# Editing a minibinder against a MarR family regulator

The target is a MarR family DNA-binding transcriptional regulator from Bacillota, or possibly one domain of it.

Target sequence: MHKKPTSCYCLKLRRTTGNLTRFYDKMLEPSEVTVSQYGLLLNISKAENGSLRELADMAELDRSTLARNIKPLIKKRLVCDTKADGARDSKLVLTRDGEKTLLQAAGLWSKAQEKIKEALGENGIIELEKMLKALEAL

Starting minibinder: SDRSFLKKFLEKNSGFKNPDDLIAKLAEIFYAQYQRLADSGSPDDVDKFFKRYRRLAKLLSRILQ

Co-folded model of the target and the binder:
């Protein structure tokens, strides 16, 4: 065995979440974005004004964390800031490449979703959602 | 019309309960169209294509809210 099993529910969930993230990132590999980056592109596409405040609220992140996560997307030319000269807040929008990447990544993400549904079955998904809701209520 | 398209889309995909799954299915349909358009379409055609996608995705999100 490569690892010792643990009885700690928190550590079990952290390991499972890490494995699940890697699975999604592998499925998204052809789009060259991670599942986290796909989520940011999607939020930018849905945003009303594209400010860091709006996007941070949508992502449930603070503004500094969001700004750090946006930088790679700007560097890849998937996102650009169309802030008017002298404006205080950013106005983030998808570039044409960002829109194409969003569409491609969404299809790959959908296939990852199908794999999870196959692995757990319909009843398994229902039970998972119940367990997650119960833990969030603590 | 956009509303007519989304009505048929929702009927065809009535088994999906998660809004994000439905939005991803819409994106998948549009990505297949984009791949053909990118080879032969003008910049104006591509721009109109993405404007239509964004409009449909926002409308769908509002319907599912």
């Amino acid at each position: 065995m490569h690892k010792k099993p643990t009885s700690c529910y928190c550590l079990k969930l952290r390991r499972t979440t890490g494995n699940l993230t890697r699975f999604y990132d592998k499925m998204l590999e052809p789009s060259e974005v991670t599942v986290s980056q796909y989520g940011l592109l999607l939020n930018i596409s849905k945003a009303e004004n594209g400010s860091l405040r709006e996007l941070a609220d949508m992502a449930e992140l603070d503004r500094s964390t969001l700004a750090r996560n946006i930088k790679p997307l700007i560097k890849k030319r998937l996102v650009c800031d169309t802030k008017a000269d002298g404006a205080r807040d950013s106005k983030l929008v998808l570039t044409r490449d960002g829109e194409k990447t969003l569409l491609q990544a969404a299809g790959l993400w959908s296939k990852a979703q199908e794999k999870i549904k196959e692995a757990l079955g319909e009843n398994g998904i229902i039970e998972l959602e119940k367990m997650l809701k119960a833990l969030e209520a603590l | 019309s956009d509303r007519s398209f989304l009505k048929k889309f929702l009927e065809k995909n009535s088994g999906f309960k998660n809004p994000d799954d439905l939005i991803a299915k819409l994106a998948e349909i549009f990505y297949a169209q984009y791949q053909r358009l990118a080879d032969s379409g003008s910049p104006d055609d591509v721009d109109k294509f993405f404007k239509r996608y964004r409009r449909l995705a926002k409308l769908l999100s509002r319907i599912l809210q």

All structures and outcomes here are computed predictions, not measurements.

## Helices 2 and 3 near target Leu103

The first mutant carries Y34F, D47V and F49Q. On binder helix 2, Tyr34 rests against target Lys100, while on helix 3, Asp47 and Phe49 graze target Arg96 and Leu103, respectively. Predicted affinity falls, so the starting design remains the reference, the best design so far and the base for further edits. Phe34 keeps its neighbor and adds target Leu103, Val47 stays marginal, and Gln49 has no lasting contact. Binder Arg54 also trades its salt bridge to target Glu99 for a hydrogen bond to the target backbone, which may contribute.

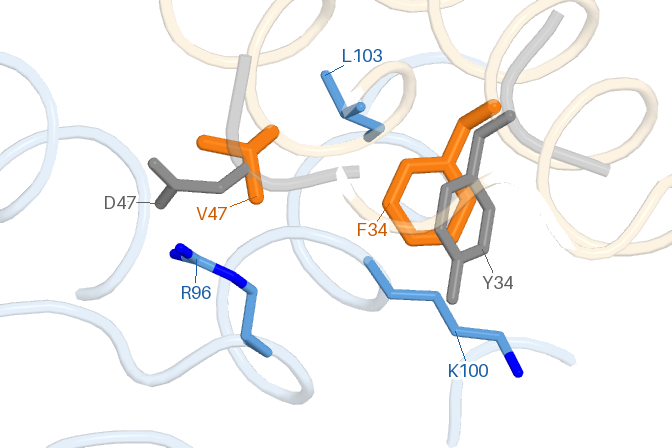
Y34F and D47V near target Arg96, Lys100 and Leu103, with old side chains gray, new ones orange and target residues blue. Only one of the repeated predictions is pictured each time, with dashes for its possible hydrogen bonds; the text goes by what most predictions agree on, which may be fewer bonds.

Next come D21E, E28L and F50L. Binder Asp21 touches target Trp109, hydrogen-bonds to Gln113 and pairs with Lys117. Binder Glu28 meets target Gly107 and Lys111, and binder Phe50 spans target Arg96, Glu99, Lys100 and Leu103. Predicted binding is greatly reduced. The mutant cannot be placed reliably, so its contacts offer no explanation.

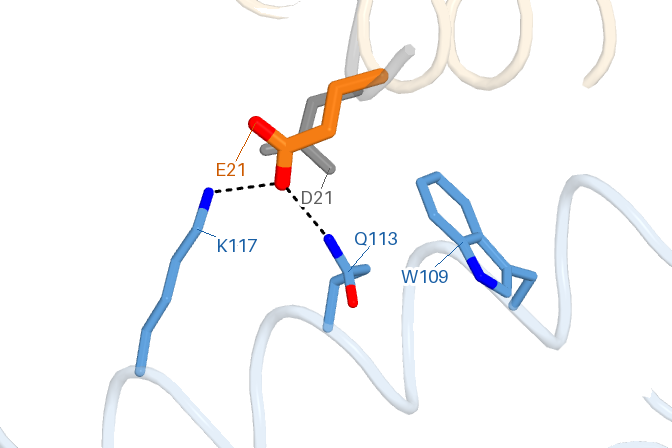
D21E beside target Trp109, Gln113 and Lys117.

A27W replaces a helix 2 alanine that sits against target Leu103. This edit is expected to reduce affinity sharply. No dependable binding arrangement emerges, probably because the indole ring is too bulky for a spot where the helices approach closely.

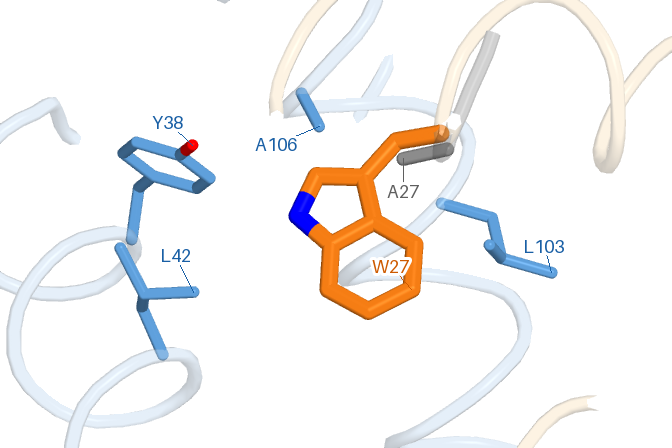
A27W among target Tyr38, Leu42, Leu103 and Ala106.

V46I and S61V alter helix 3, where Val46 touches target Arg96 and Ser61 brushes target Lys46. Predicted affinity rises, and this mutant becomes the reference. Ile46 still meets target Arg96, while Val61 has no consistent partner. Isoleucine may cover the arginine's hydrocarbon stem better, but neither edit is tested alone.

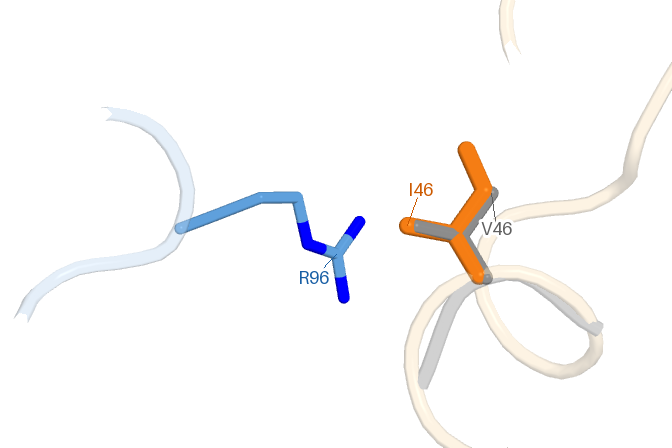
V46I beside target Arg96.

## The binder's aromatic side chains

F50L now comes alone, changing a ring that lies across target Glu99, Lys100 and Leu103 in the reference. Predicted affinity falls steeply. Leu50 retains only target Glu99, which suggests that, with its binder neighbors unchanged, leucine cannot cover the same surface.

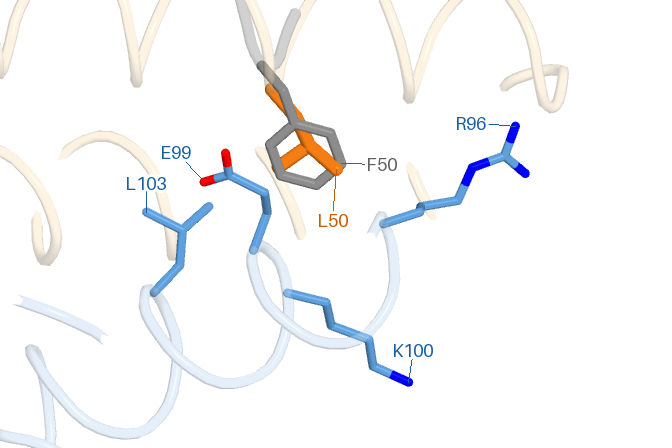
F50L with target Arg96, Glu99, Lys100 and Leu103.

Another mutant combines Y31I, Y34N and K58H. Binder Tyr31 contacts target Lys100, Leu103 and Gln104, binder Tyr34 shares that lysine, and binder Lys58 skims target Ser45. A large reduction in affinity is expected. The modelled placement is uncertain, though removing two rings from helix 2 plausibly strips away useful packing surface.

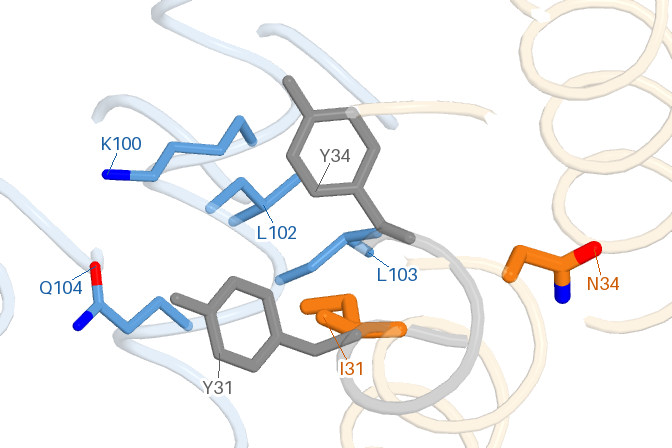
Y31I and Y34N laid onto the earlier design's pose, with target Lys100, Leu102, Leu103 and Gln104.

D21F and F50Y change the aspartate facing target Trp109, Gln113 and Lys117 and the ring over target Glu99, Lys100 and Leu103. Predicted binding is strongly reduced. Phe21 touches target Trp109, Ser110 and Gln113 but forms neither the hydrogen bond nor the salt bridge. Tyr50 keeps the ring's contacts and adds target Arg96. The cost could lie in the lost polar bonds, in burying a hydroxyl, or in both.

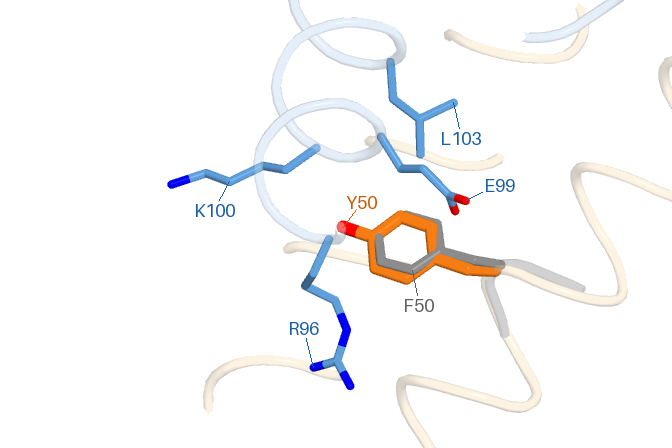
F50Y with target Arg96, Glu99, Lys100 and Leu103.

F16Y, F50L and Y53F arrive together. Phe16, in a binder loop, lightly touches target Lys117, Phe50 covers its usual patch, and Tyr53 leans on target Leu103. Predicted binding is essentially unchanged, and the reference stays. Tyr16 hydrogen-bonds to target Glu114, Leu50 meets target Arg96 and Glu99, and Phe53 keeps target Leu103. Binder Asp20 and Ile23 gain contacts around target Leu42, while binder Asp21 loses its salt bridge. The gains may offset F50L, whose cost appears to depend on context.

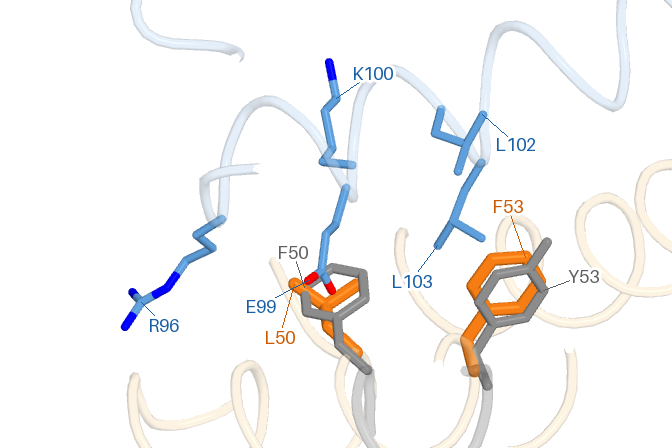
F50L and Y53F with target Arg96, Glu99, Lys100, Leu102 and Leu103.

## Around target Lys46, Arg96 and Ser110

A57V changes a helix 3 alanine that has no persistent target contact. The edit is expected to enhance affinity and is carried forward. Val57 reaches target Lys46, as does binder Ile23. Binder Asp20 meets target Leu42, and binder Glu28 hydrogen-bonds to target Ser110. The added methyl groups likely fill a gap beside the lysine's nonpolar stem.

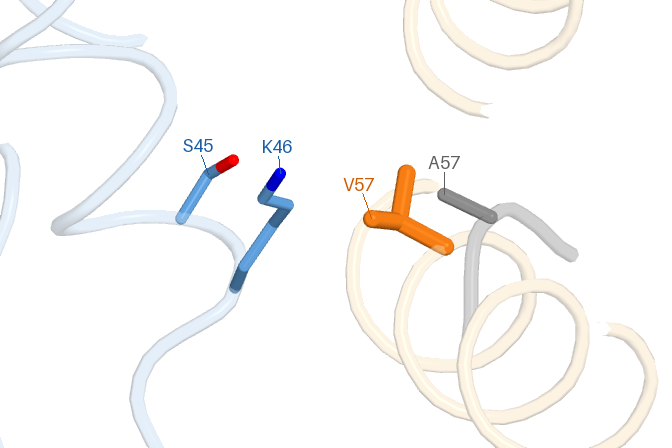
A57V near target Ser45 and Lys46.

The next edits are E28I, Y34F and P43D. Glu28 lies against target Gly107 and bonds to target Ser110, Tyr34 touches target Lys100, and Pro43 has a backbone hydrogen bond to target Arg96. Predicted binding is improved, and all three edits enter the reference. Ile28 keeps the glycine contact without the hydrogen bond, and Phe34 stays on the lysine. Asp43 retains the backbone bond and adds packing and a salt bridge with the arginine. Both this charge pairing and a nonpolar cover over glycine could help, but their effects are not separated.

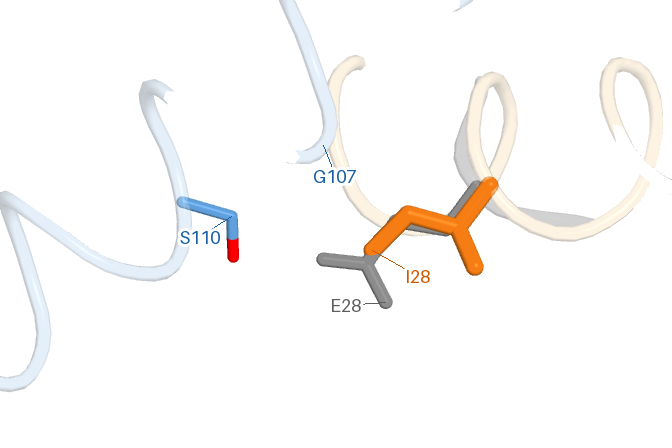
E28I near target Gly107 and Ser110.

K25R, F50Y and Y53E follow. Binder Lys25 forms a salt bridge with target Glu114, Phe50 touches target Glu99 and Leu103, and Tyr53 shares that leucine. Predicted affinity falls a long way, and no trustworthy complex forms in the prediction. One possible cause is that Glu53 puts a charge against a hydrophobic patch, although the other edits may contribute.

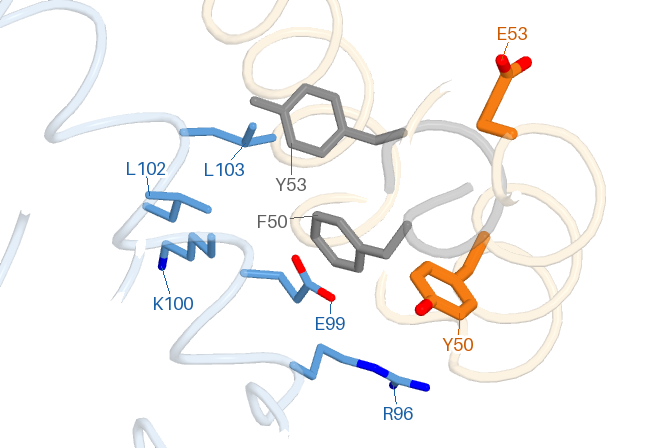
F50Y and Y53E laid onto the earlier design's pose, with target Arg96, Glu99, Lys100, Leu102 and Leu103.

I23A shortens a helix 2 side chain that rests on target Lys46. Predicted binding is reduced. Ala23 has no regular target contact, and binder Lys58 loses its hydrogen bond to the backbone of target Ala47. Isoleucine's bulk probably helps seat this edge of the interface.

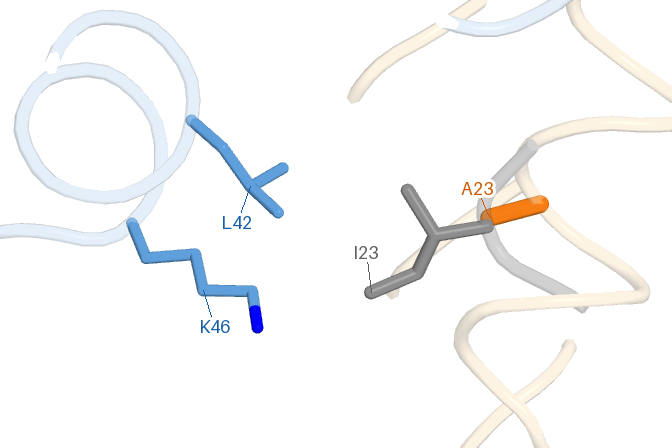
I23A near target Leu42 and Lys46.

K25Q replaces the helix 2 lysine paired with target Glu114. Predicted affinity rises, making this mutant the reference. Gln25 gives up the salt bridge and hydrogen-bonds to target Ser110. A neutral amide may suit the position because it sheds water more cheaply than a charged amine.

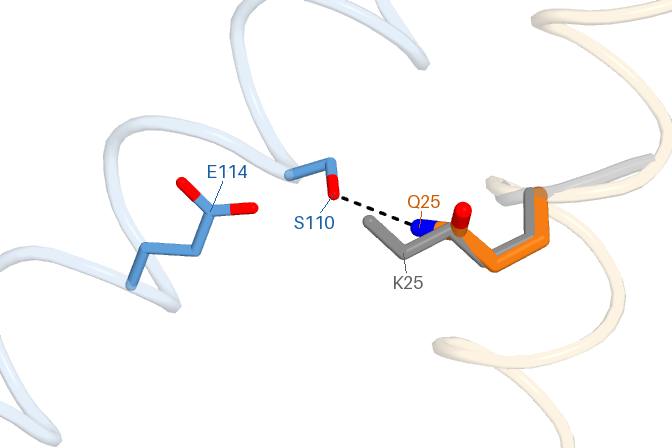
K25Q with target Ser110 and Glu114.

## The neighbors of target Lys117 and Leu103

D21E, on its own, lengthens the binder acid that meets target Trp109, Gln113 and Lys117. Predicted affinity holds about level, and the edit is not kept. Glu21 makes the same contacts, so either length seems able to position the carboxylate.

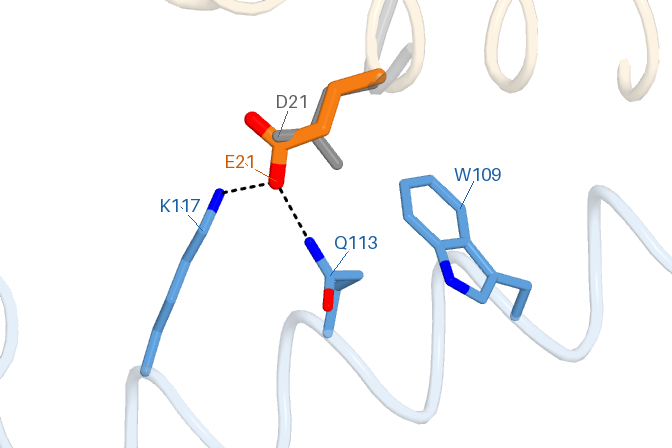
D21E with target Trp109, Gln113 and Lys117.

In the mutant with A27S, R36K and L59M, the original Ala27 touches target Leu103, while binder Arg36 and Leu59 lack stable target partners. Little change in affinity is expected, and the reference stands. Ser27 keeps the contact, Lys36 and Met59 remain uninvolved, and binder Tyr53 adds target Leu102. Serine is presumably small enough to fit where tryptophan is not.

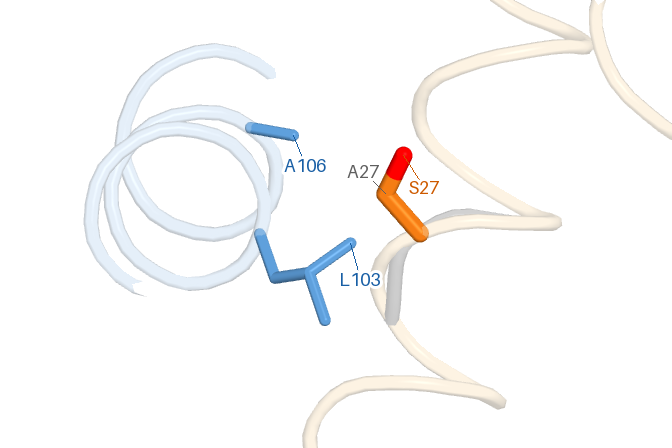
A27S near target Leu103 and Ala106.

F16Y alone adds a hydroxyl to the loop residue that grazes target Lys117. Predicted affinity falls sharply. Tyr16 finds no lasting partner, and binder Asp21 loses its salt bridge to target Lys117. That bridge is also absent from the earlier F16Y combination, so its loss is at most a partial explanation. There, the bond to target Glu114 and the extra packing may have compensated.

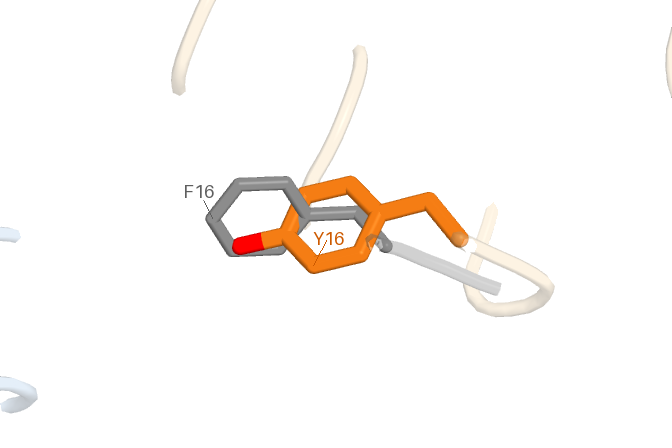
F16Y with the old binder laid onto the new pose and no target residue close enough to draw.

Y53F removes the hydroxyl from the helix 3 ring against target Leu103. Predicted binding is about unchanged, and the edit is left out. Phe53 preserves the contact, and binder Ile23 gains target Leu42. The ring appears to do the packing without help from the hydroxyl.

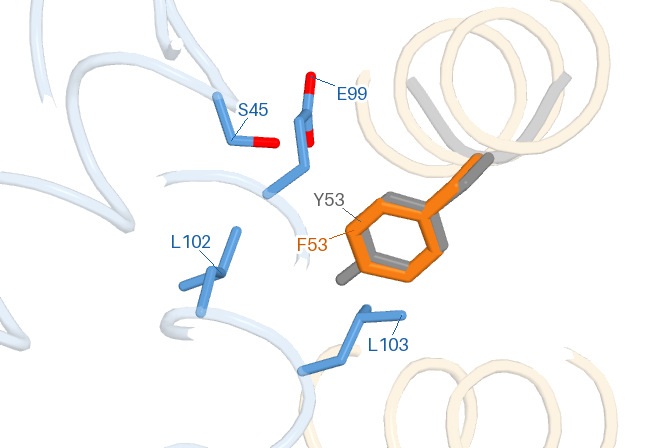
Y53F with target Ser45, Glu99, Leu102 and Leu103.

## The whole interface

The best design overall carries K25Q, E28I, Y34F, P43D, V46I, A57V and S61V. Its predicted binding is greatly improved over the start, and its interface is modelled with confidence.

Final minibinder: SDRSFLKKFLEKNSGFKNPDDLIAQLAIIFYAQFQRLADSGSDDDIDKFFKRYRRLVKLLVRILQ

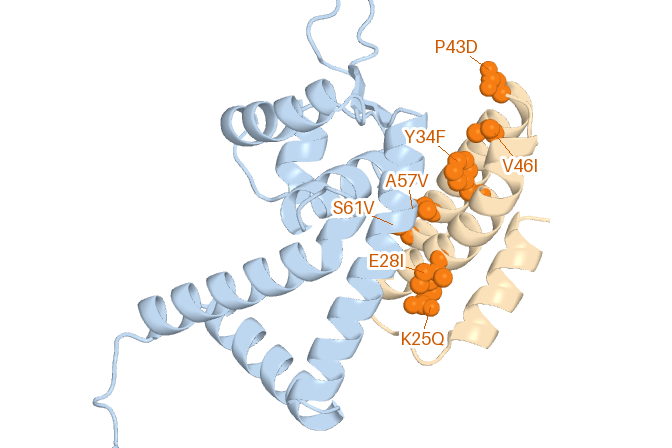
The final complex, with the target pale blue, the binder pale orange and side chains that differ from the start as orange spheres.

The predictions favor aromatic binder residues around target Leu103, namely Phe30, Tyr31, Phe50 and either tyrosine or phenylalanine at 53, with a small residue at 27. They also favor branched nonpolar side chains at binder positions 23 and 57, near target Lys46. Binder Ile28, Phe34, Ile46 and Val61 extend the packing, though each is supported only as part of a combination.

Around this center, the favored design matches polar partners. An acid at binder position 21 engages target Gln113 and Lys117, and binder Gln25 bonds to target Ser110. Binder Asp43 and Asp47 pair with target Arg96, while binder Asp20, Arg54 and Arg62 pair with target Lys46, Glu99 and Glu48, respectively.

The predictions disfavor tryptophan at binder position 27, alanine at 23, and F50L or F16Y made alone. Combinations that remove the acid at 21, the rings at 31 and 34, or the ring at 53 also fare poorly, as do both containing F50Y, although no single edit in them can be blamed.